# A nanobody against a DUF4286 protein, change by change

A proline set within a helix marks the binding site on this target, a DUF4286 domain-containing protein from Flavobacteriia. Polar and hydrophobic side chains surround it, and a β-strand runs alongside. The binder is a 123-residue nanobody. All structures, and all judgments of whether a change helps or harms binding, are computed rather than measured.

Target sequence: MIIYNVTINIDEKIETEWLHWMRKTHIPEVMNTGKFISCRFSKLTSHKEDGSQNYSAQYVCHSKEDLQDYQDNFAPMLQQKSLEKFADKMLAFRTELDIIEDFYSVLS

Starting nanobody: EVQLLESGGGEVQPGGSLRLSCAASGFTLSSDSMSWYRQAPGKQREWVSIINSTGITYYAESVKGRFTISRDNAKNTLYLQMSSLRAEDTAVYYCARLARDYYGSGYVTRLYWGQGTLVTVKP

In silico complex, binder last:
């Protein structure tokens, strides 16, 4: 399985509007492509005081083929919509991870 | 470096037609998503149309049925065919590239802009 990891730096002045848009519009639109099994949306809590906040959206994809189909047929429009709305107040850094192994506690 | 050069703007009567061109250099146009934006006087820049790398097209509702985005891969050129033009279509039109800039094992998506070409539809 693949993780499509998006780390977002965002101007703190638009944080409330951006969170609402992410939770109510953007993440649902990405999930509705049918290419992702789940998304974990998290705030990075080790940020410095610099007028910005950092978040992570981690999408789990079943296969490399599904991720490629998303990138070819859905991502350009979705990414362009987000850039239009938030432009110079948002920067999204993307990494794609091939899951090697999941480890679980055996003590619980 | 990515360069985008728009042309084909001008003055036109309502109901008229124009074709805008965007000559691309520094990349292969068909490998990326390409779009048109416009900015009317005193307004924010707005999205008009996009063609993705697989050739699928999308349009803003205000231009659907009147405008057609296309590309010529041999000339590395993007087009916007505009018809049934209205006074509300008066704007500077911009070509834009949606590109990935790689940094180590990750990337950022950016918009690269052309200089714009003015379209004026007489009232």
């Amino acid at each position: 399985m693949i993780i499509y990891n998006v780390t977002i730096n965002i101007d703190e002045k638009i944080e409330t509007e951006w969170l609402h848009w992410m939770r109510k519009t953007h993440i649902p639109e990405v999930m509705n492509t049918g290419k992702f099994i789940s998304c974990r949306f998290s705030k990075l809590t080790s940020h410095k005081e610099d007028g910005s906040q950092n978040y992570s959206a981690q999408y789990v994809c079943h296969s490399k083929e599904d991720l490629q189909d998303y990138q070819d047929n859905f991502a350009p429009m979705l990414q362009q919509k987000s850039l239009e709305k938030f432009a110079d107040k948002m920067l999204a850094f993307r990494t794609e991870l091939d899951i090697i192994e999941d480890f679980y506690s055996v003590l619980s | 470096e990515v360069q985008l050069l728009e042309s084909g703007g001008g003055e036109v009567q309502p109901g008229g037609s124009l074709r805008l061109s965007c000559a691309a250099s520094g990349f292969t146009l068909s490998s990326d998503s390409m779009s048109w934006y416009r900015q009317a006087p005193g307004k924010q820049r707005e999205w008009v149309s996009i063609i993705n790398s697989t050739g699928i097209t999308y349009y803003a509702e205000s231009v659907k049925g009147r405008f057609t985005i296309s590309r010529d891969n041999a000339k590395n050129t993007l087009y916007l065919q505009m018809s049934s033009l209205r006074a509300e279509d008066t704007a500077v039109y911009y070509c834009a590239r949606l590109a990935r800039d790689y940094y180590g094992s990750g990337y950022v998506t950016r918009l690269y802009w052309g200089q714009g070409t003015l379209v004026t539809v007489k009232p």

Initially, binder residues S33, I50 and L98 gather around the proline, target P76. Framework residues Y37 and W47 meet the helix farther along, while the CDR3 loop reaches the strand at target L91 to E96. The starting design is the first lead, and each mutant is made from, and compared with, the current lead.

## S33A

The predicted call on S33A is enhanced binding. This CDR1 position rests against target P76 as either serine or alanine. Removing the hydroxyl plausibly gives the nonpolar proline ring a better-matched neighbour. The mutant becomes the current lead.

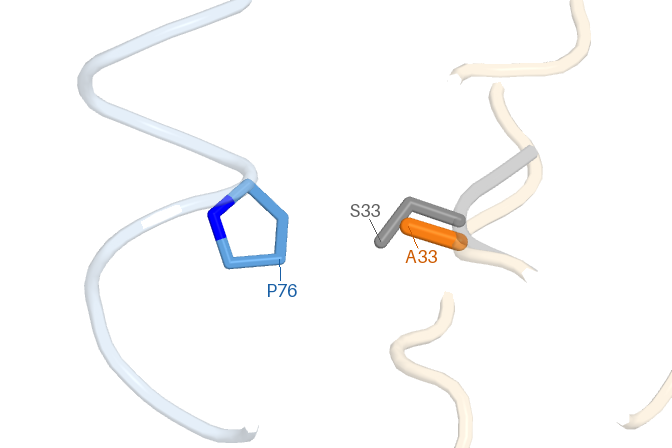
S33A beside target P76, with the old side chain in gray, the new one in orange and target residues in blue. In every panel, a dashed line is a polar contact in that particular model; only those that persist from model to model count as bonds in the text.

## S53D

Under S53D, modelled binding is worse. The CDR2 serine only grazes target D72, and aspartate puts a second negative charge beside it. Repulsion is the likely cause, and the nearby hydrogen bond from binder T54 to target N73 also disappears. The change is dropped.

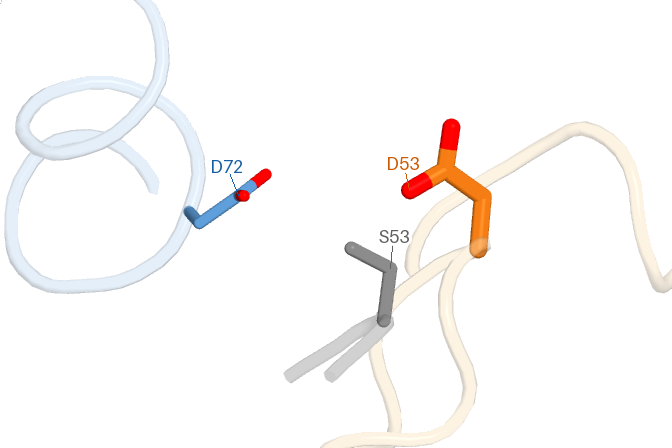
S53D beside target D72.

## L111F

Incorporating L111F is expected to reduce affinity. The CDR3 leucine lies against target L83, whereas phenylalanine meets target P76, Q79 and Q80. Although some contacts form elsewhere, binder A33 leaves target P76 and binder Y37 leaves target E84, suggesting that the ring unsettles the fit along the helix. Leucine stays.

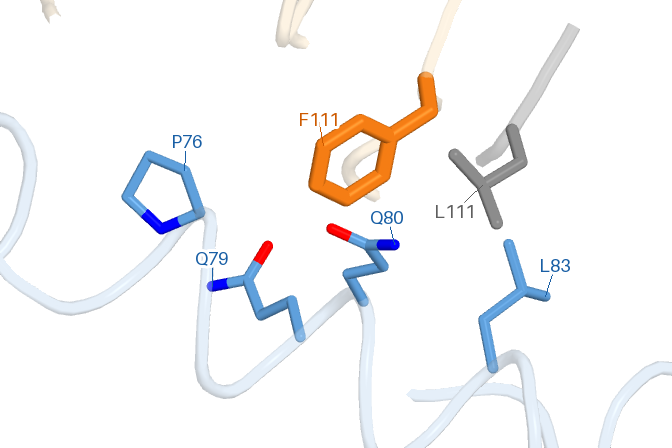
L111F with target P76, Q79, Q80 and L83.

## R100N

The sequence containing R100N is predicted to bind about as tightly as the current lead. The CDR3 arginine hydrogen-bonds to target Q71, while the shorter asparagine finds no lasting partner. That bond appears to be worth little, perhaps because water can replace it. The change is not kept.

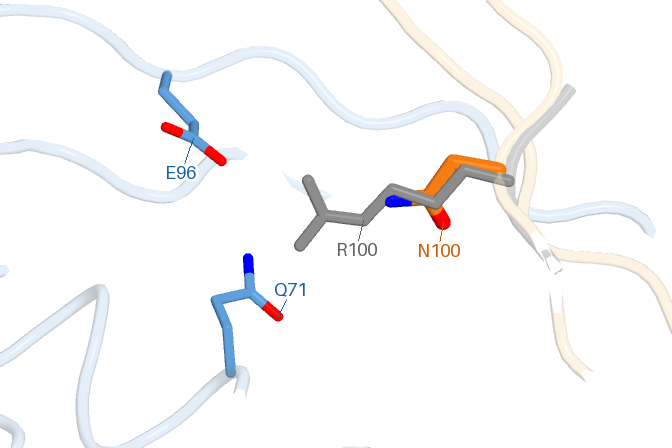
R100N with target Q71 and E96.

## I50Y/S105Q/G106P

For I50Y/S105Q/G106P, the prediction is greatly reduced binding. In the current lead, I50 of CDR2 sits on target P76 and M77, while S105 and G106 of CDR3 skim the strand. The mutant cannot be placed reliably on the target. Tyrosine may crowd the helix, or proline may distort the loop, but the changes cannot be separated. All are discarded.

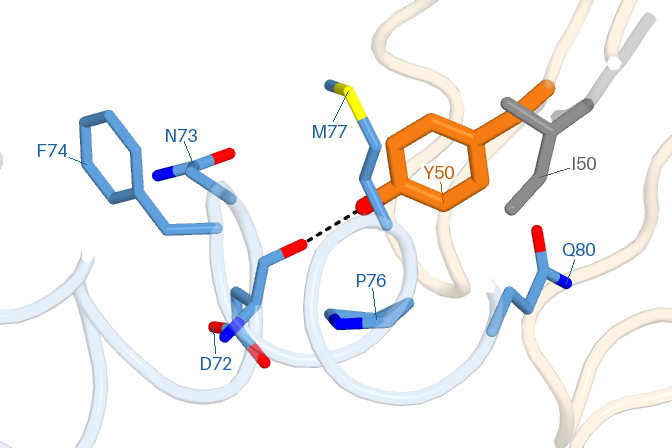
I50Y among target residues including P76, M77 and Q80.

## G106A

Under G106A, computed binding is essentially unaffected. Like glycine, alanine only brushes target F93, R94 and T95. There seems to be room for a methyl group but no reward for it, and the current lead keeps glycine.

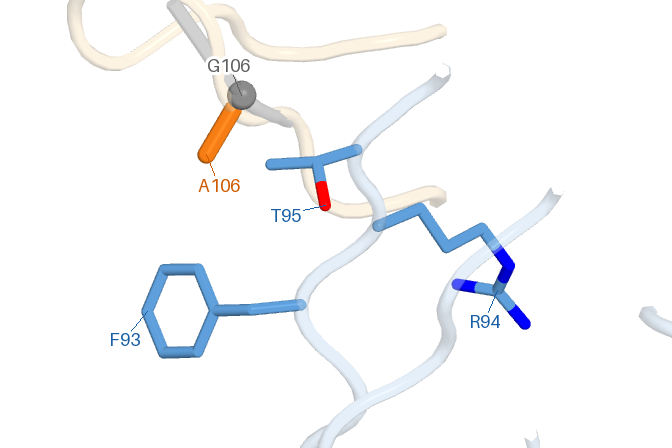
G106A beside target F93, R94 and T95.

## G106Y/Y107G/L111P

Incorporating G106Y/Y107G/L111P is predicted to cut affinity sharply. Binder Y107 normally hydrogen-bonds to target Q71 and E96 and lies against target R94, with which it also pairs backbone to backbone. Binder L111 covers target L83. No dependable model of the mutant complex emerges. Losing these side chains while altering the flexibility of CDR3 could explain the fall, though no single change can be blamed. The current lead stands.

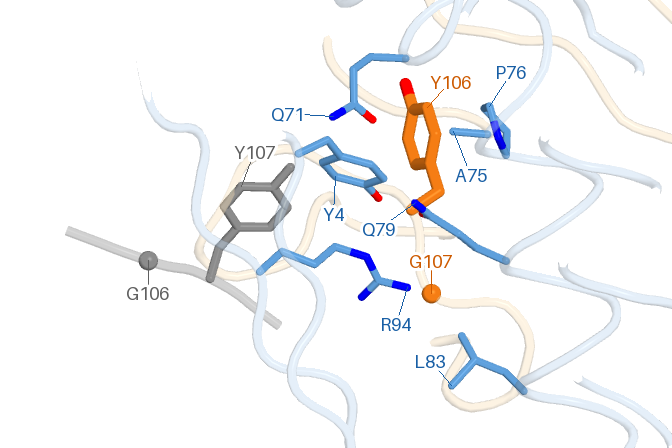
Y107G and G106Y laid onto the earlier design's pose, near target residues including Y4, Q71 and R94.

## I56Y

The sequence containing I56Y binds with much the same modelled tightness. Either side chain at this CDR2 position makes only glancing contact with target N73, so the larger ring apparently finds nothing more to hold. Isoleucine remains.

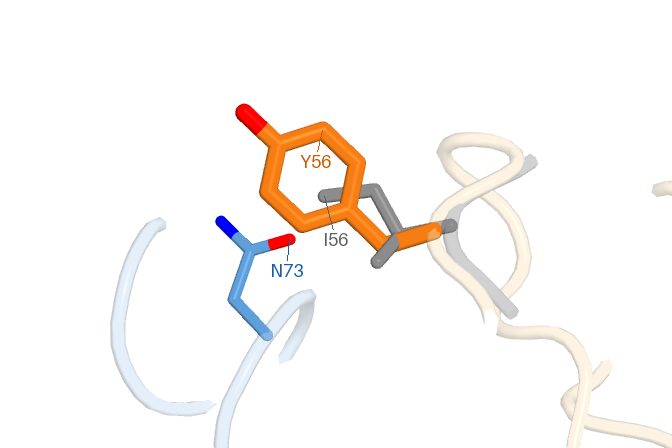
I56Y beside target N73.

## S35Y/R100N/R110F

The predicted call on S35Y/R100N/R110F is no real effect. In CDR1, tyrosine trades serine's hydrogen bond to target Q80 for one to the backbone of target P76, and leans on both residues. Binder N100 and F110 make no stable contact, and binder Y37 loses its hold on target E84. Gains and losses may cancel, and none of the changes is carried forward.

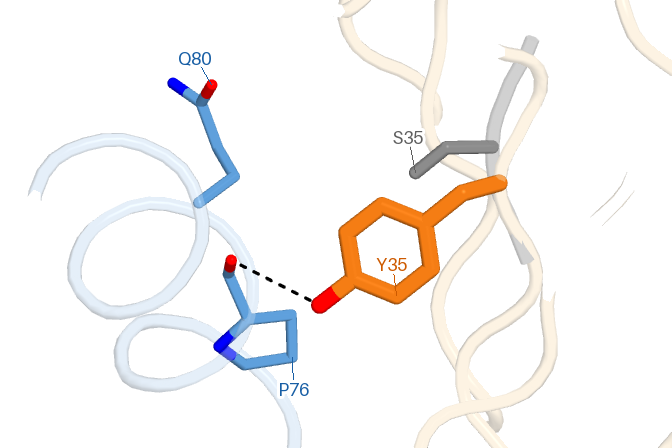
S35Y with target P76 and Q80.

## V108Y

Under V108Y, predicted binding is about the same. The CDR3 valine covers target L91 and F93, a hydrophobic patch on the strand. Tyrosine preserves those contacts and extends to target A92, so the patch seems to accept extra bulk without needing it. Valine is retained.

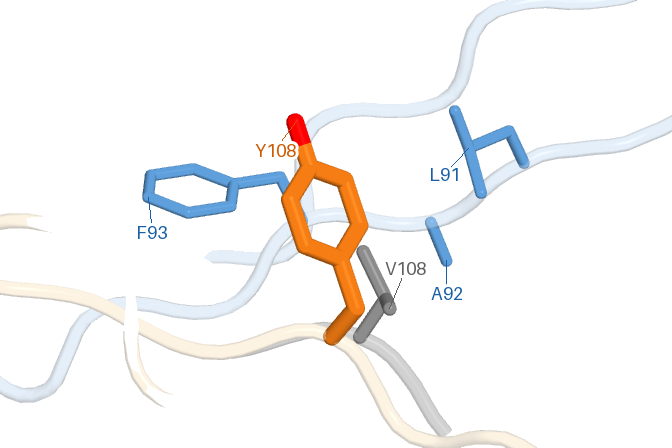
V108Y against target L91, A92 and F93.

## V108S

Incorporating V108S lowers the expected affinity. Serine gives up the packing against target L91 and F93 and scarcely reaches target A92 and R94. Read alongside the tyrosine mutant, this suggests that the position needs enough nonpolar surface, whether aliphatic or aromatic. The change is rejected.

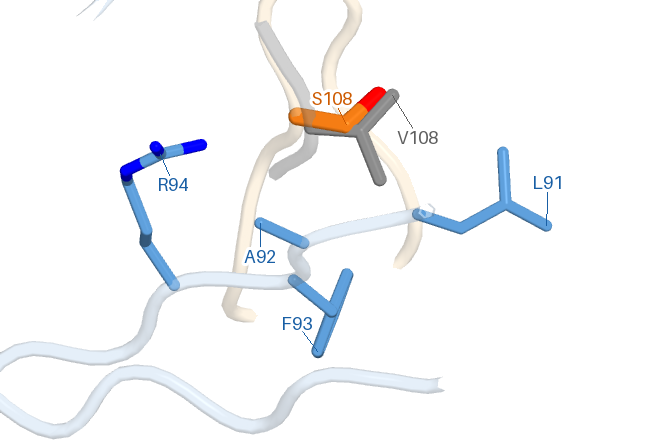
V108S with target L91, A92, F93 and R94.

## N52V/S53R/T109V

The sequence containing N52V/S53R/T109V is predicted to bind more tightly. Binder V52 stays against target P76 but lacks asparagine's hydrogen bond to the backbone of target D72. Binder R53 forms a salt bridge with that aspartate. In CDR3, V109 loses threonine's hydrogen bond to target Q79 and nestles against target Q79 and R94.

Nonpolar packing and charge pairing are both plausible contributors, and this mutant cannot distinguish them. It becomes the current lead, with all three changes joining S33A.

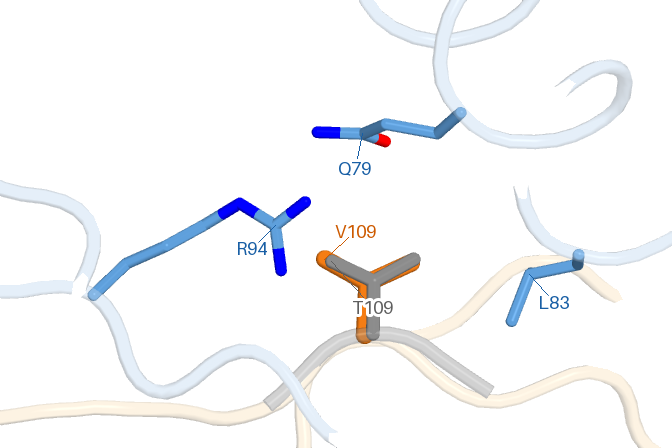
T109V with target Q79, L83 and R94.

## L29V/D101Y/V109T

For L29V/D101Y/V109T, the prediction is little or no difference in binding. Binder positions 29 and 101 have no persistent target contact before or after. The restored threonine hydrogen-bonds to target R94 in place of valine's packing. Position 109 thus seems to accept either of these similarly shaped residues, although the accompanying changes could mask a preference. The current lead is unchanged.

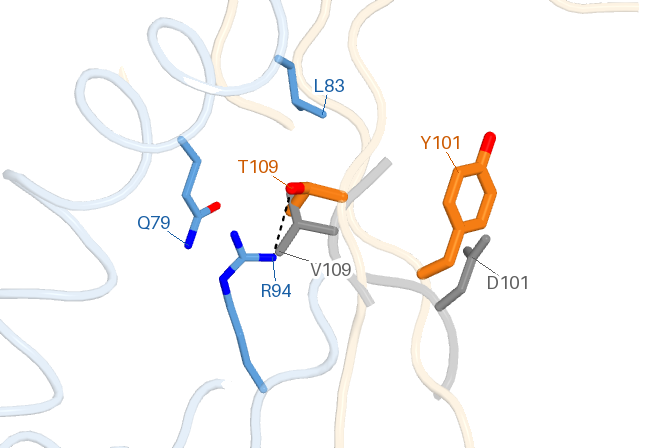
V109T and D101Y, with target Q79, L83 and R94.

## G106Q/V109F/R110Y

Under G106Q/V109F/R110Y, modelled binding is far worse. Binder Q106 now presses on target T95, F109 keeps valine's partners, and Y110 has no regular contact. Binder R100 loses a salt bridge that it makes to target E96 in the current lead, and binder V108 slips off target L91. Added bulk may displace CDR3 from the strand, but these contacts only partly explain so large a loss. The changes are set aside.

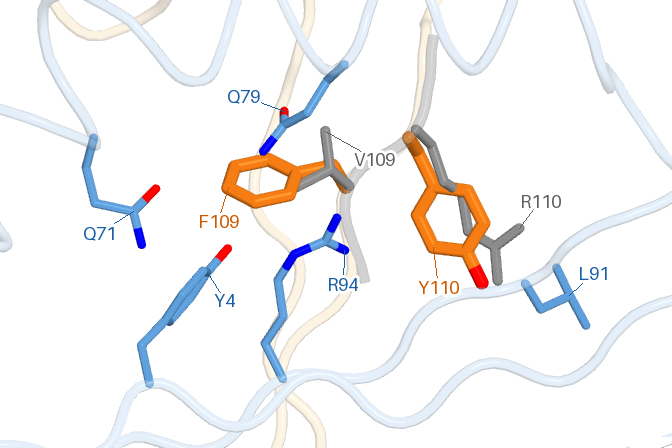
V109F and R110Y among target residues including Q79, L91 and R94.

## L29V

Incorporating L29V alone is not expected to alter affinity appreciably. Neither residue at this CDR1 position engages the target. The salt bridge from binder R100 to target E96 disappears here too, which suggests that it is dispensable. Leucine stays.

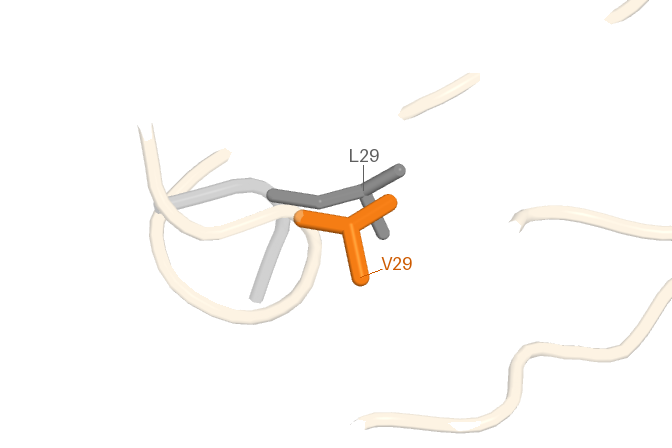
L29V, with no target residue close enough to be drawn.

## R53S

The sequence containing R53S binds with roughly unchanged computed tightness. Returning to serine replaces the salt bridge to target D72 with a faint contact, so arginine alone is unlikely to explain the gain from N52V/S53R/T109V. Given the aspartate mutant, avoiding a negative charge here seems to matter more than supplying a positive one. The current lead keeps arginine.

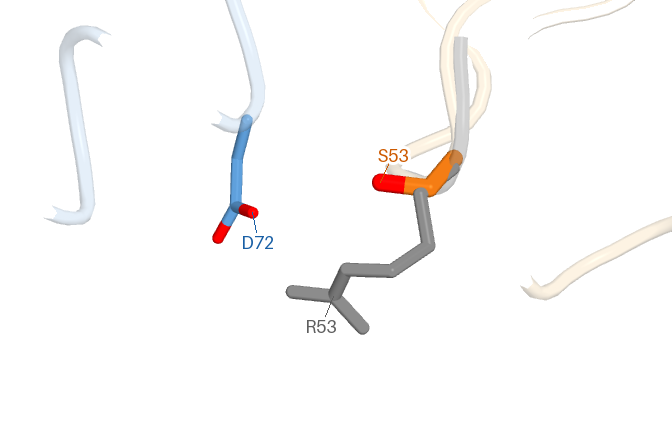
R53S beside target D72.

## Y107A

The predicted call on Y107A is reduced binding. Alanine retains the backbone pairing with target R94 but loses the hydrogen bonds to target Q71 and E96, along with the ring's packing against target R94 and E96. This single change implies that the tyrosine side chain contributes beyond its backbone. Tyrosine is kept.

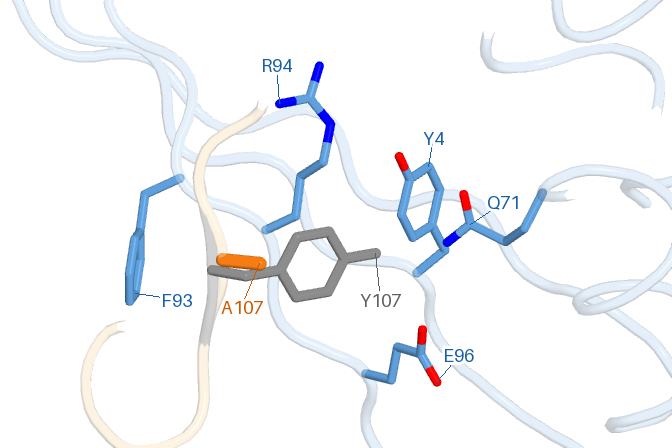
Y107A with target residues including Q71, R94 and E96.

## Y58Q

Under Y58Q, predicted binding is better. The CDR2 tyrosine hydrogen-bonds to the backbone of target N73 and rests on target M77, while glutamine hardly meets either, so local contacts do not explain the gain. Elsewhere, binder S35 and Y37 regain hydrogen bonds to target Q80 and E84 respectively, as binder W47 releases those residues. The smaller side chain may let the nanobody settle differently on the helix. The change is carried forward.

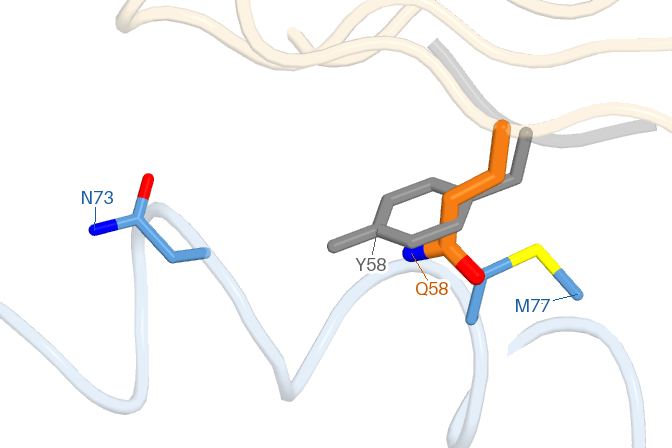
Y58Q with target N73 and M77.

## The resulting design

The best design overall carries S33A/N52V/S53R/Y58Q/T109V. Its predicted binding is far better than that of the start, and its interface is modelled with confidence.

Final nanobody: EVQLLESGGGEVQPGGSLRLSCAASGFTLSSDAMSWYRQAPGKQREWVSIIVRTGITQYAESVKGRFTISRDNAKNTLYLQMSSLRAEDTAVYYCARLARDYYGSGYVVRLYWGQGTLVTVKP

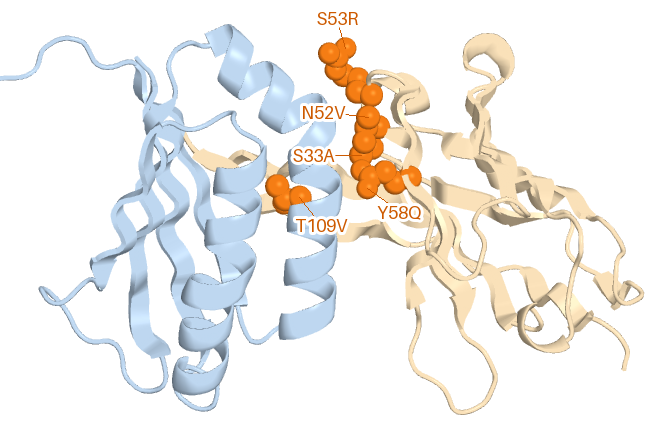
The whole final complex, with the target in pale blue, the binder in pale orange and side chains that differ from the start as orange spheres.

## What this target wants from a binder

On the helix, the predictions favor a nonpolar cradle for target P76, formed by binder A33, I50, V52 and L98, although only the alanine's benefit is isolated. Polar partners lie farther along, with binder S35 and Y37 bonding to target Q80, and Y37 also to target E84. Glutamine is preferred to tyrosine at binder position 58, and leucine to phenylalanine at 111.

On the strand, they favor tyrosine at binder position 107, which combines packing with hydrogen bonding, and a side chain at 108 with enough nonpolar surface to cover target L91 and F93. The salt bridges from binder R53 and R100 appear optional.

The predictions argue against an acidic residue at binder position 53 beside target D72, and against trimming positions 107 or 108. The largest predicted losses come from combined changes that put proline or a larger side chain at binder position 106 while also altering a packing residue.